# Fitting an antibody to a cyclic nucleotide-binding protein

How can one binder cover exposed hydrophobic side chains, satisfy backbone hydrogen bonds and accommodate charges of both signs? That is the problem posed by this site on a cyclic nucleotide-binding domain-containing protein from Nocardioides. All structures and binding outcomes here are computed predictions, with no measurements behind them.

Target: MAKSDDVTARLTRVPRFADLSKRELEKVAKAGRLVHLPAQWSLMAETTPADKAYVLLAGTAEVRRQGTVVATVGAGDLIGEIGVLQKKLRTAAVVSTSELEVVHFTNEDLSRLAEEIPAFGRALEATAAAHDD

Starting antibody Fv: VH: QVQLQESGPGLVKPSETLSLTCAVSGYSIFGNYLWGWIRQPPGKGLEWIGSISSSGYTSYNPSLKSRVTISVDTSKNQFSLKLSSVTAADTAVYYCAGMSSDFLAFSNWGQGTLVTVSS VL: QSVLTQPPSVSAAPGQKVTISCSGSSSNIDYYLVSWYQQLPGTAPKLLIYDDRKRLSGIPDRFSGSKSGTSATLGITGLQTGDEADYYCGTQEESMYIVFGGGTKLEIK

A model of the two together, with the target as the first chain:
């Protein structure tokens, strides 16, 4: 199976992308890369610049502010998108609680996709409001 | 800046355990790094041995997994490698390295230490 | 034998350009992020390129990375004698396993 077809199929099952067409999701998938991330690891730190974001396909993580868990995230959730879209420093740390399988996006690709595909941009912004990130 | 330094015996006898330590300075071992061991036989390429998080989560090269233990000592800001049942094929320069979550790549390396397996 | 195939050596004159290939498969290069490392003689490897094509801070823009399908390429232009080194690609394979290419020796003549 080609990489873009596999990623597209997995992204199709993500509820926050329900308003995207299959063709739009194919464009998103071509920009992304799969990454396996370890459990019990700080994948983002507070107050660091935002240069990437992830769509979580499998696994769980915690959002922490000043050491306190303020949210959990799982399959279908976005990680790190607020800083990319708003050009802000990270407001929370993200620590994996299981192995993760994610789709990695650079800040350049995320910004371009959000501009080219308004439904994708709205999905990213909706997640930011929901997670208080 | 993150600095890494390998230490340990340069000579190990066949069938014994190779044991190395990596001291991390200029950064807490609890940071956003995975700490790795990579080796390079003389004149040959790089081989990833394994990695460990500050909380002790490990991943090992499947070809070496049965002989490898990587551990972390947070009180000393160090992590270590034990490779059991060594043979001459384990003669290599051993590097410790850090994989930053910012780069998802080994962004920081020690200088390397040669370990020779010989009787 | 490495699962990522690189030419054993390439050579060029100062001021010229070279490309170094890294051939893998759909189980590594096609799916995962590629990084590139420079190893000067007698030294440890140094990260040059991450996220397929991003340069680490301080790396000159004459170093570039690209990827198409199951193949990745490191490009170096304006070659200098200080570029003489071994170059390695690296990526994930299955889970969190890290694999490196066999390495390419760049000779400046």

Binder residues are marked VH or VL, and numbering is sequential along each chain. Each design modifies the current lead, the best design so far, and is compared with it.

## The target's strands and their borders

Design 1. Would VH S101D, VL Y32L and VL Q92N strengthen the binder's grip? VH S101 contacts target W41 and L43. VL Y32 lies along target L34, V35 and H36, and both it and VL Q92 hydrogen-bond to that histidine.

Prediction: No, the modelled grip is far weaker. The binder shifts, VH D101 hydrogen-bonds to target W41 and Y54, and neither new VL residue keeps a steady contact. Lost packing or a charge beside aromatic rings could be responsible.

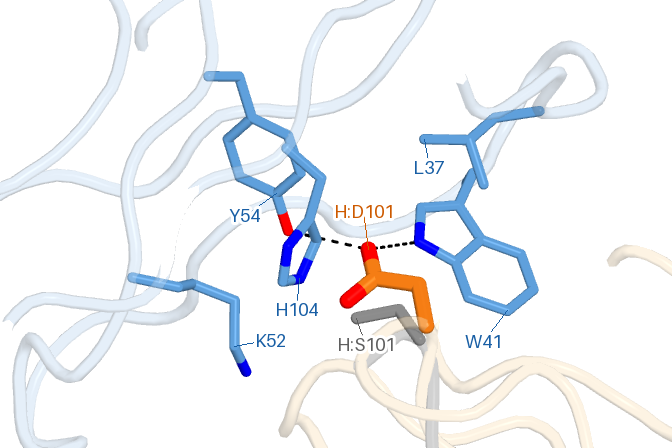
VH S101D near target W41 and Y54, with the old binder overlaid on the new pose (old side chain gray, new orange, target residues blue). Throughout, dashed lines are the polar contacts of just the one model drawn; the text follows the consensus of the predictions, so the two can differ.

Design 2. Suppose we swap in VL Y32F and D52K: is that an upgrade? VL Y32 hydrogen-bonds to target H36, and VL D52 forms a salt bridge with target R33.

Prediction: No, a large downgrade in predicted binding. No reliable bound arrangement emerges. Phenylalanine lacks the hydroxyl, and lysine would face a positive arginine, so either may contribute.

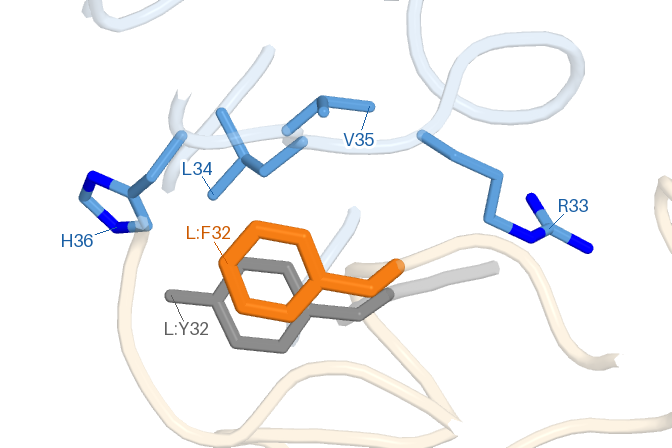
VL Y32F overlaid on the earlier pose, beside target R33 through H36.

Design 3. Would you keep or drop a variant with VL Y32L and L33R? VL Y32 covers target L34 through H36, while VL L33 rests against target R33, V35 and H104.

Prediction: Drop it; computed binding suffers badly. The binder cannot be placed with confidence. Plausible causes are the missing aromatic ring and a new positive charge beside target R33.

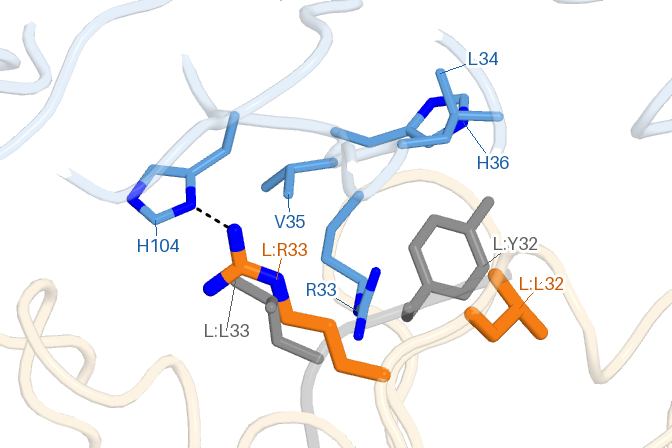
VL L33R and Y32L with target R33 through H36 and H104.

Design 4. Are VH S55H and VL M96R likely to reinforce the interaction? VH S55 only grazes target Q40, and VL M96 lies against target H36, L37 and P38.

Prediction: Yes, it is likely reinforced, and this becomes the current lead. VH H55 packs against target Q40, while VL R96 stays on target H36 and adds a salt bridge to target E99. Either substitution may supply the gain.

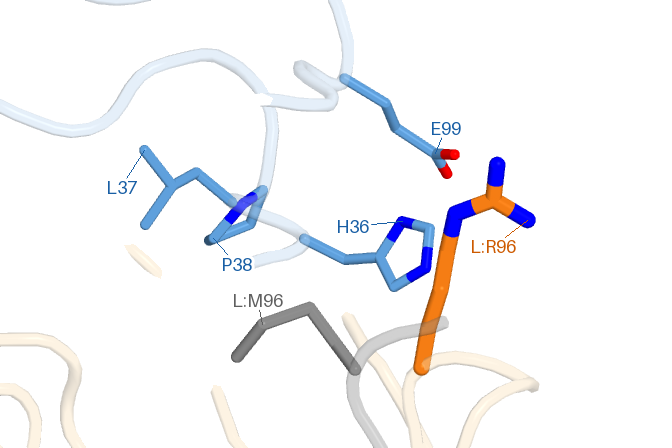
VL M96R with target H36, L37, P38 and E99.

## Around target K52

Design 5. Would VH S59D and D102G tighten the hold on the target? VH S59 has no steady target contact, and VH D102 hydrogen-bonds through its backbone to target K52.

Prediction: No, the expected hold is much weaker. VH G102 keeps the backbone bond and VH D59 finds no steady partner, so the contacts do not explain the loss. Glycine may make the loop too flexible.

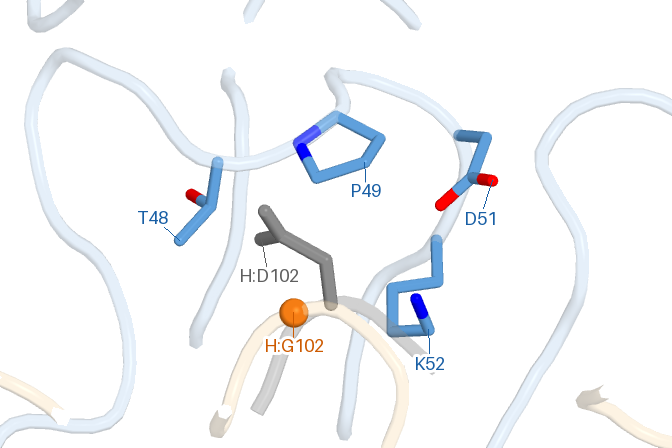
VH D102G near target T48, P49, D51 and K52.

Design 6. Suppose VH D102E goes in alone, lengthening the residue whose backbone bonds to target K52. Is that an upgrade?

Prediction: No, more of a wash in modelled binding, and the current lead stays. The backbone bond persists, although VH E102 sits near the like charge of target D51. The extra length appears tolerable.

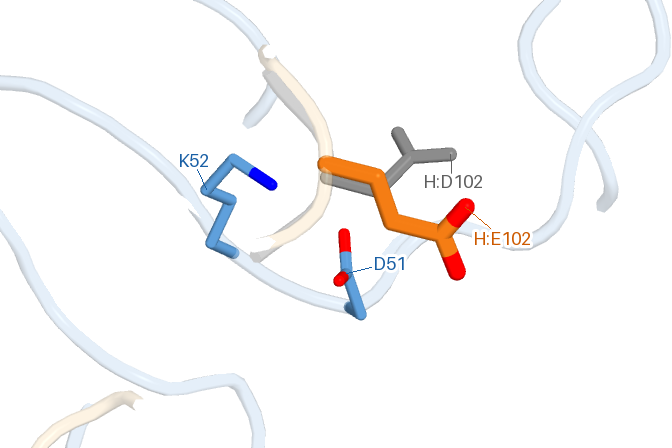
VH D102E beside target D51 and K52.

## Target H36 and the adjoining loop

Design 7. Would you keep or drop VL Q92E? The glutamine touches target H36 and hydrogen-bonds to its backbone.

Prediction: Keep it; predicted binding improves, making this the current lead. VL E92 retains those contacts and adds a hydrogen bond to the histidine's side chain. VL Y32 loses its own bond to that histidine, while VL Y31 gains contacts with target V7 and A29. This lone substitution earns the credit, perhaps because a carboxylate accepts hydrogen bonds more strongly than an amide of equal reach.

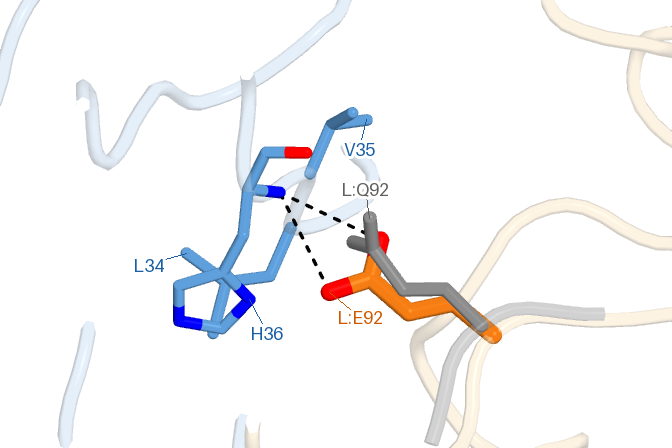
VL Q92E with target L34, V35 and H36.

Design 8. Is the interaction likely to be reinforced by VH S53L, VH H55S and VL D30E? VH S53 brushes target A39 and Q40, VH H55 rests on target Q40, and VL D30 has no steady partner in the current lead.

Prediction: Yes, reinforcement is expected, and all three carry forward. VH L53 packs against target P38 and W41, the restored VH S55 hydrogen-bonds to target Q40, and VL E30 just reaches target R33. Covering the proline and tryptophan with leucine may outweigh the contacts that VH L34 and Y57 lose, though no design isolates it.

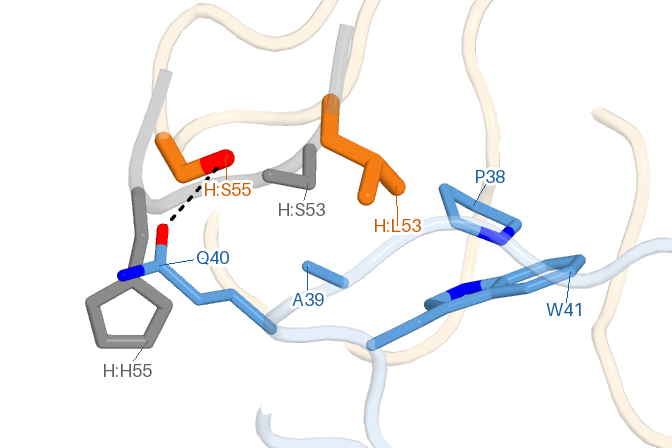
VH S53L and H55S beside target P38 through W41.

## The charged rim and the hydrophobic center

Design 9. Would VH M99W, VL Y32E and VL K54E strengthen the grip? VH M99 touches target W41, and VL Y32 touches target L34 and H36. VL K54 contacts target D51, T106 and N107 and forms a salt bridge with target E108.

Prediction: No, the computed grip weakens sharply. No dependable complex emerges. Reversing a charge beside target E108, replacing an aromatic ring with an acid, or crowding target W41 could each be costly.

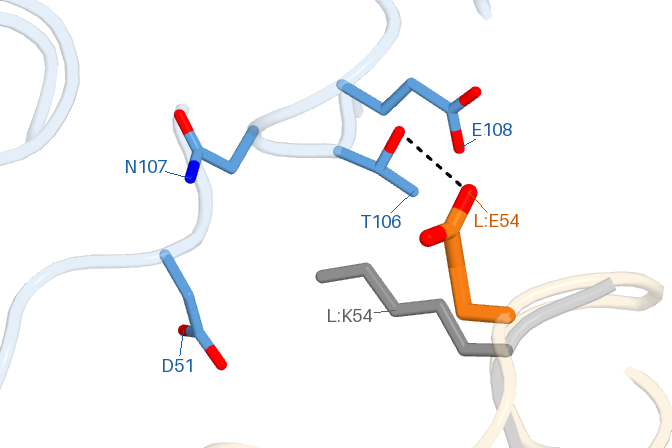
VL K54E with target D51, T106, N107 and E108.

Design 10. Suppose we introduce VH L34I, VL S27L and VL E92N: would that be an upgrade? VH L34 touches target W41, VL S27 has no steady contact, and VL E92 bonds to target H36.

Prediction: No, a downgrade in expected binding. VH I34 touches target P38 and W41, VL L27 remains unengaged, and VL N92 loses hold of target H36. Asparagine also loses this contact in design 1, suggesting it is too short.

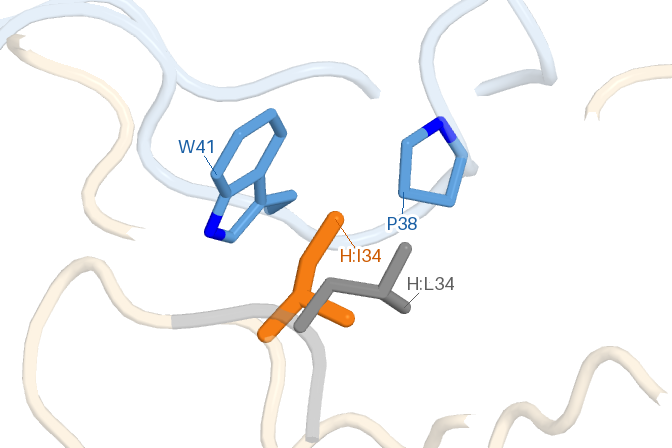
VH L34I beside target P38 and W41.

Design 11. Would you keep or drop the combination of VL Y31T, D52E and E92M? VL Y31 touches target V7 and pairs backbone to backbone with target L34. VL D52 pairs with target R33, and VL E92 with target H36.

Prediction: Drop it; modelled binding suffers greatly. The binder's placement becomes uncertain. Threonine offers less packing surface, glutamate may misalign the salt bridge, and methionine cannot reproduce the carboxylate's hydrogen bonds, but their effects cannot be separated.

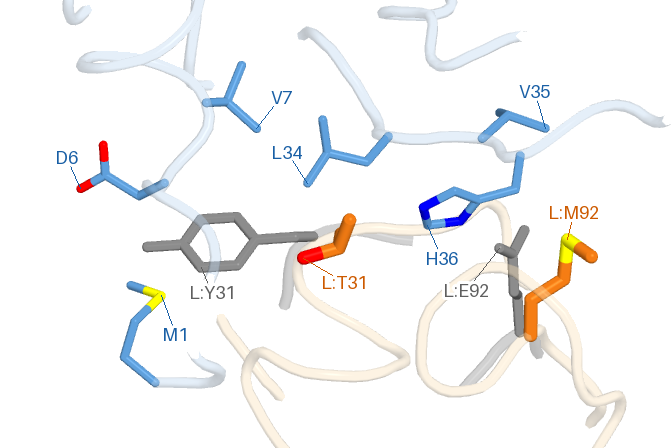
VL Y31T and E92M overlaid on the earlier pose, near target V7, L34 and H36.

Design 12. Are VH Y57I and VL R96Q likely to reinforce the interaction? VH Y57 lies against target P38 and E99. VL R96 touches target H36 and now forms salt bridges with target E99 and E101.

Prediction: No, it is likely left as is, and the current lead stands. VH I57 contacts target A39 and Q40, while VL Q96 touches target H36 without the salt bridges. Those bridges may be dispensable, or the new packing may offset their loss.

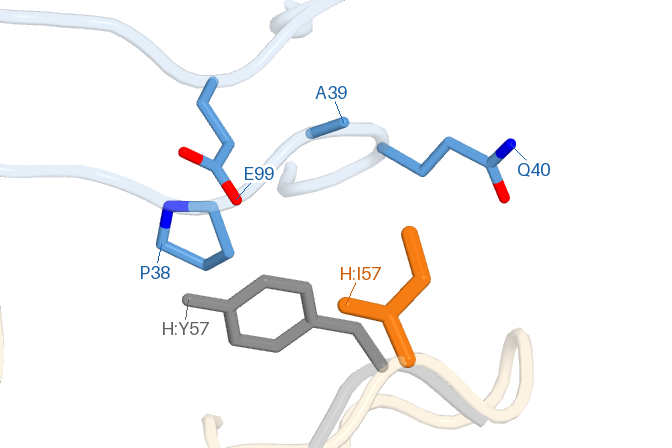
VH Y57I with target P38, A39, Q40 and E99.

Design 13. Would VH L104R strengthen the binder's hold? The leucine nestles against target V35 and W41.

Prediction: No, the predicted hold is far weaker. This substitution alone leaves no trustworthy bound structure. Arginine probably forces a long, charged side chain into a space suited to a nonpolar one.

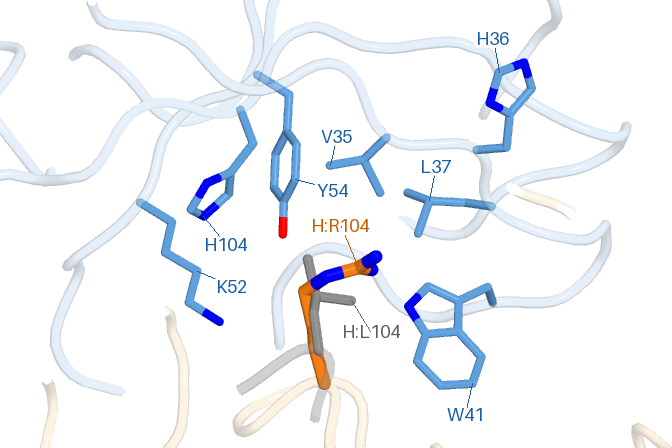
VH L104R among target V35, W41, K52 and Y54.

Design 14. Suppose VL R53K replaces the arginine that forms a salt bridge with target D109. Is that an upgrade?

Prediction: No, computed binding is about the same, and the substitution is not carried forward. Lysine keeps the bridge, suggesting that either positive side chain serves.

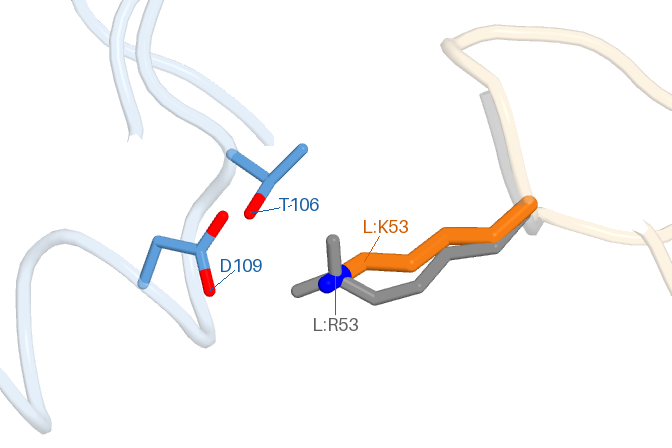
VL R53K near target T106 and D109.

## What this target wants from a binder

Design 8 is the best overall, with a confidently modelled interface and far better predicted binding than the start. It carries VH S53L and VL D30E, Q92E and M96R.

Final sequence: VH: QVQLQESGPGLVKPSETLSLTCAVSGYSIFGNYLWGWIRQPPGKGLEWIGSILSSGYTSYNPSLKSRVTISVDTSKNQFSLKLSSVTAADTAVYYCAGMSSDFLAFSNWGQGTLVTVSS VL: QSVLTQPPSVSAAPGQKVTISCSGSSSNIEYYLVSWYQQLPGTAPKLLIYDDRKRLSGIPDRFSGSKSGTSATLGITGLQTGDEADYYCGTEEESRYIVFGGGTKLEIK

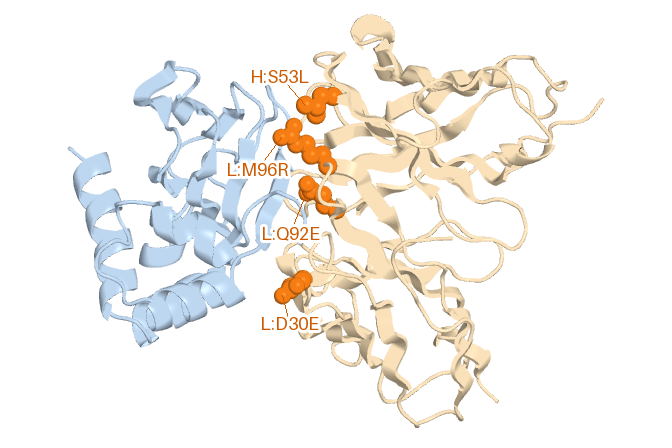
The final complex, with the target pale blue, the binder pale orange and side chains that differ from the start as orange spheres.

The predictions favor nonpolar cover for target V35, P38 and W41, supplied by VH L34, L53, M99 and L104. Along the target's strand, they favor tyrosines at VL 31 and 32, leucine at VL 33, and glutamate at VL 92 to hydrogen-bond with target H36. Single substitutions support VH L104 and VL E92 most directly. Every design replacing VL Y32 fares far worse, though each includes other changes.

At the rim, the favored design pairs opposite charges: VL D52 with target R33, VL K54 with target E108, and VL R53, or equally lysine, with target D109. The salt bridges of VL R96 appear more negotiable.

Above all, the predictions argue against arginine at VH 104. More tentatively, they discourage other charges in the hydrophobic center, reversed charges at the rim, and a shorter or nonpolar side chain at VL 92.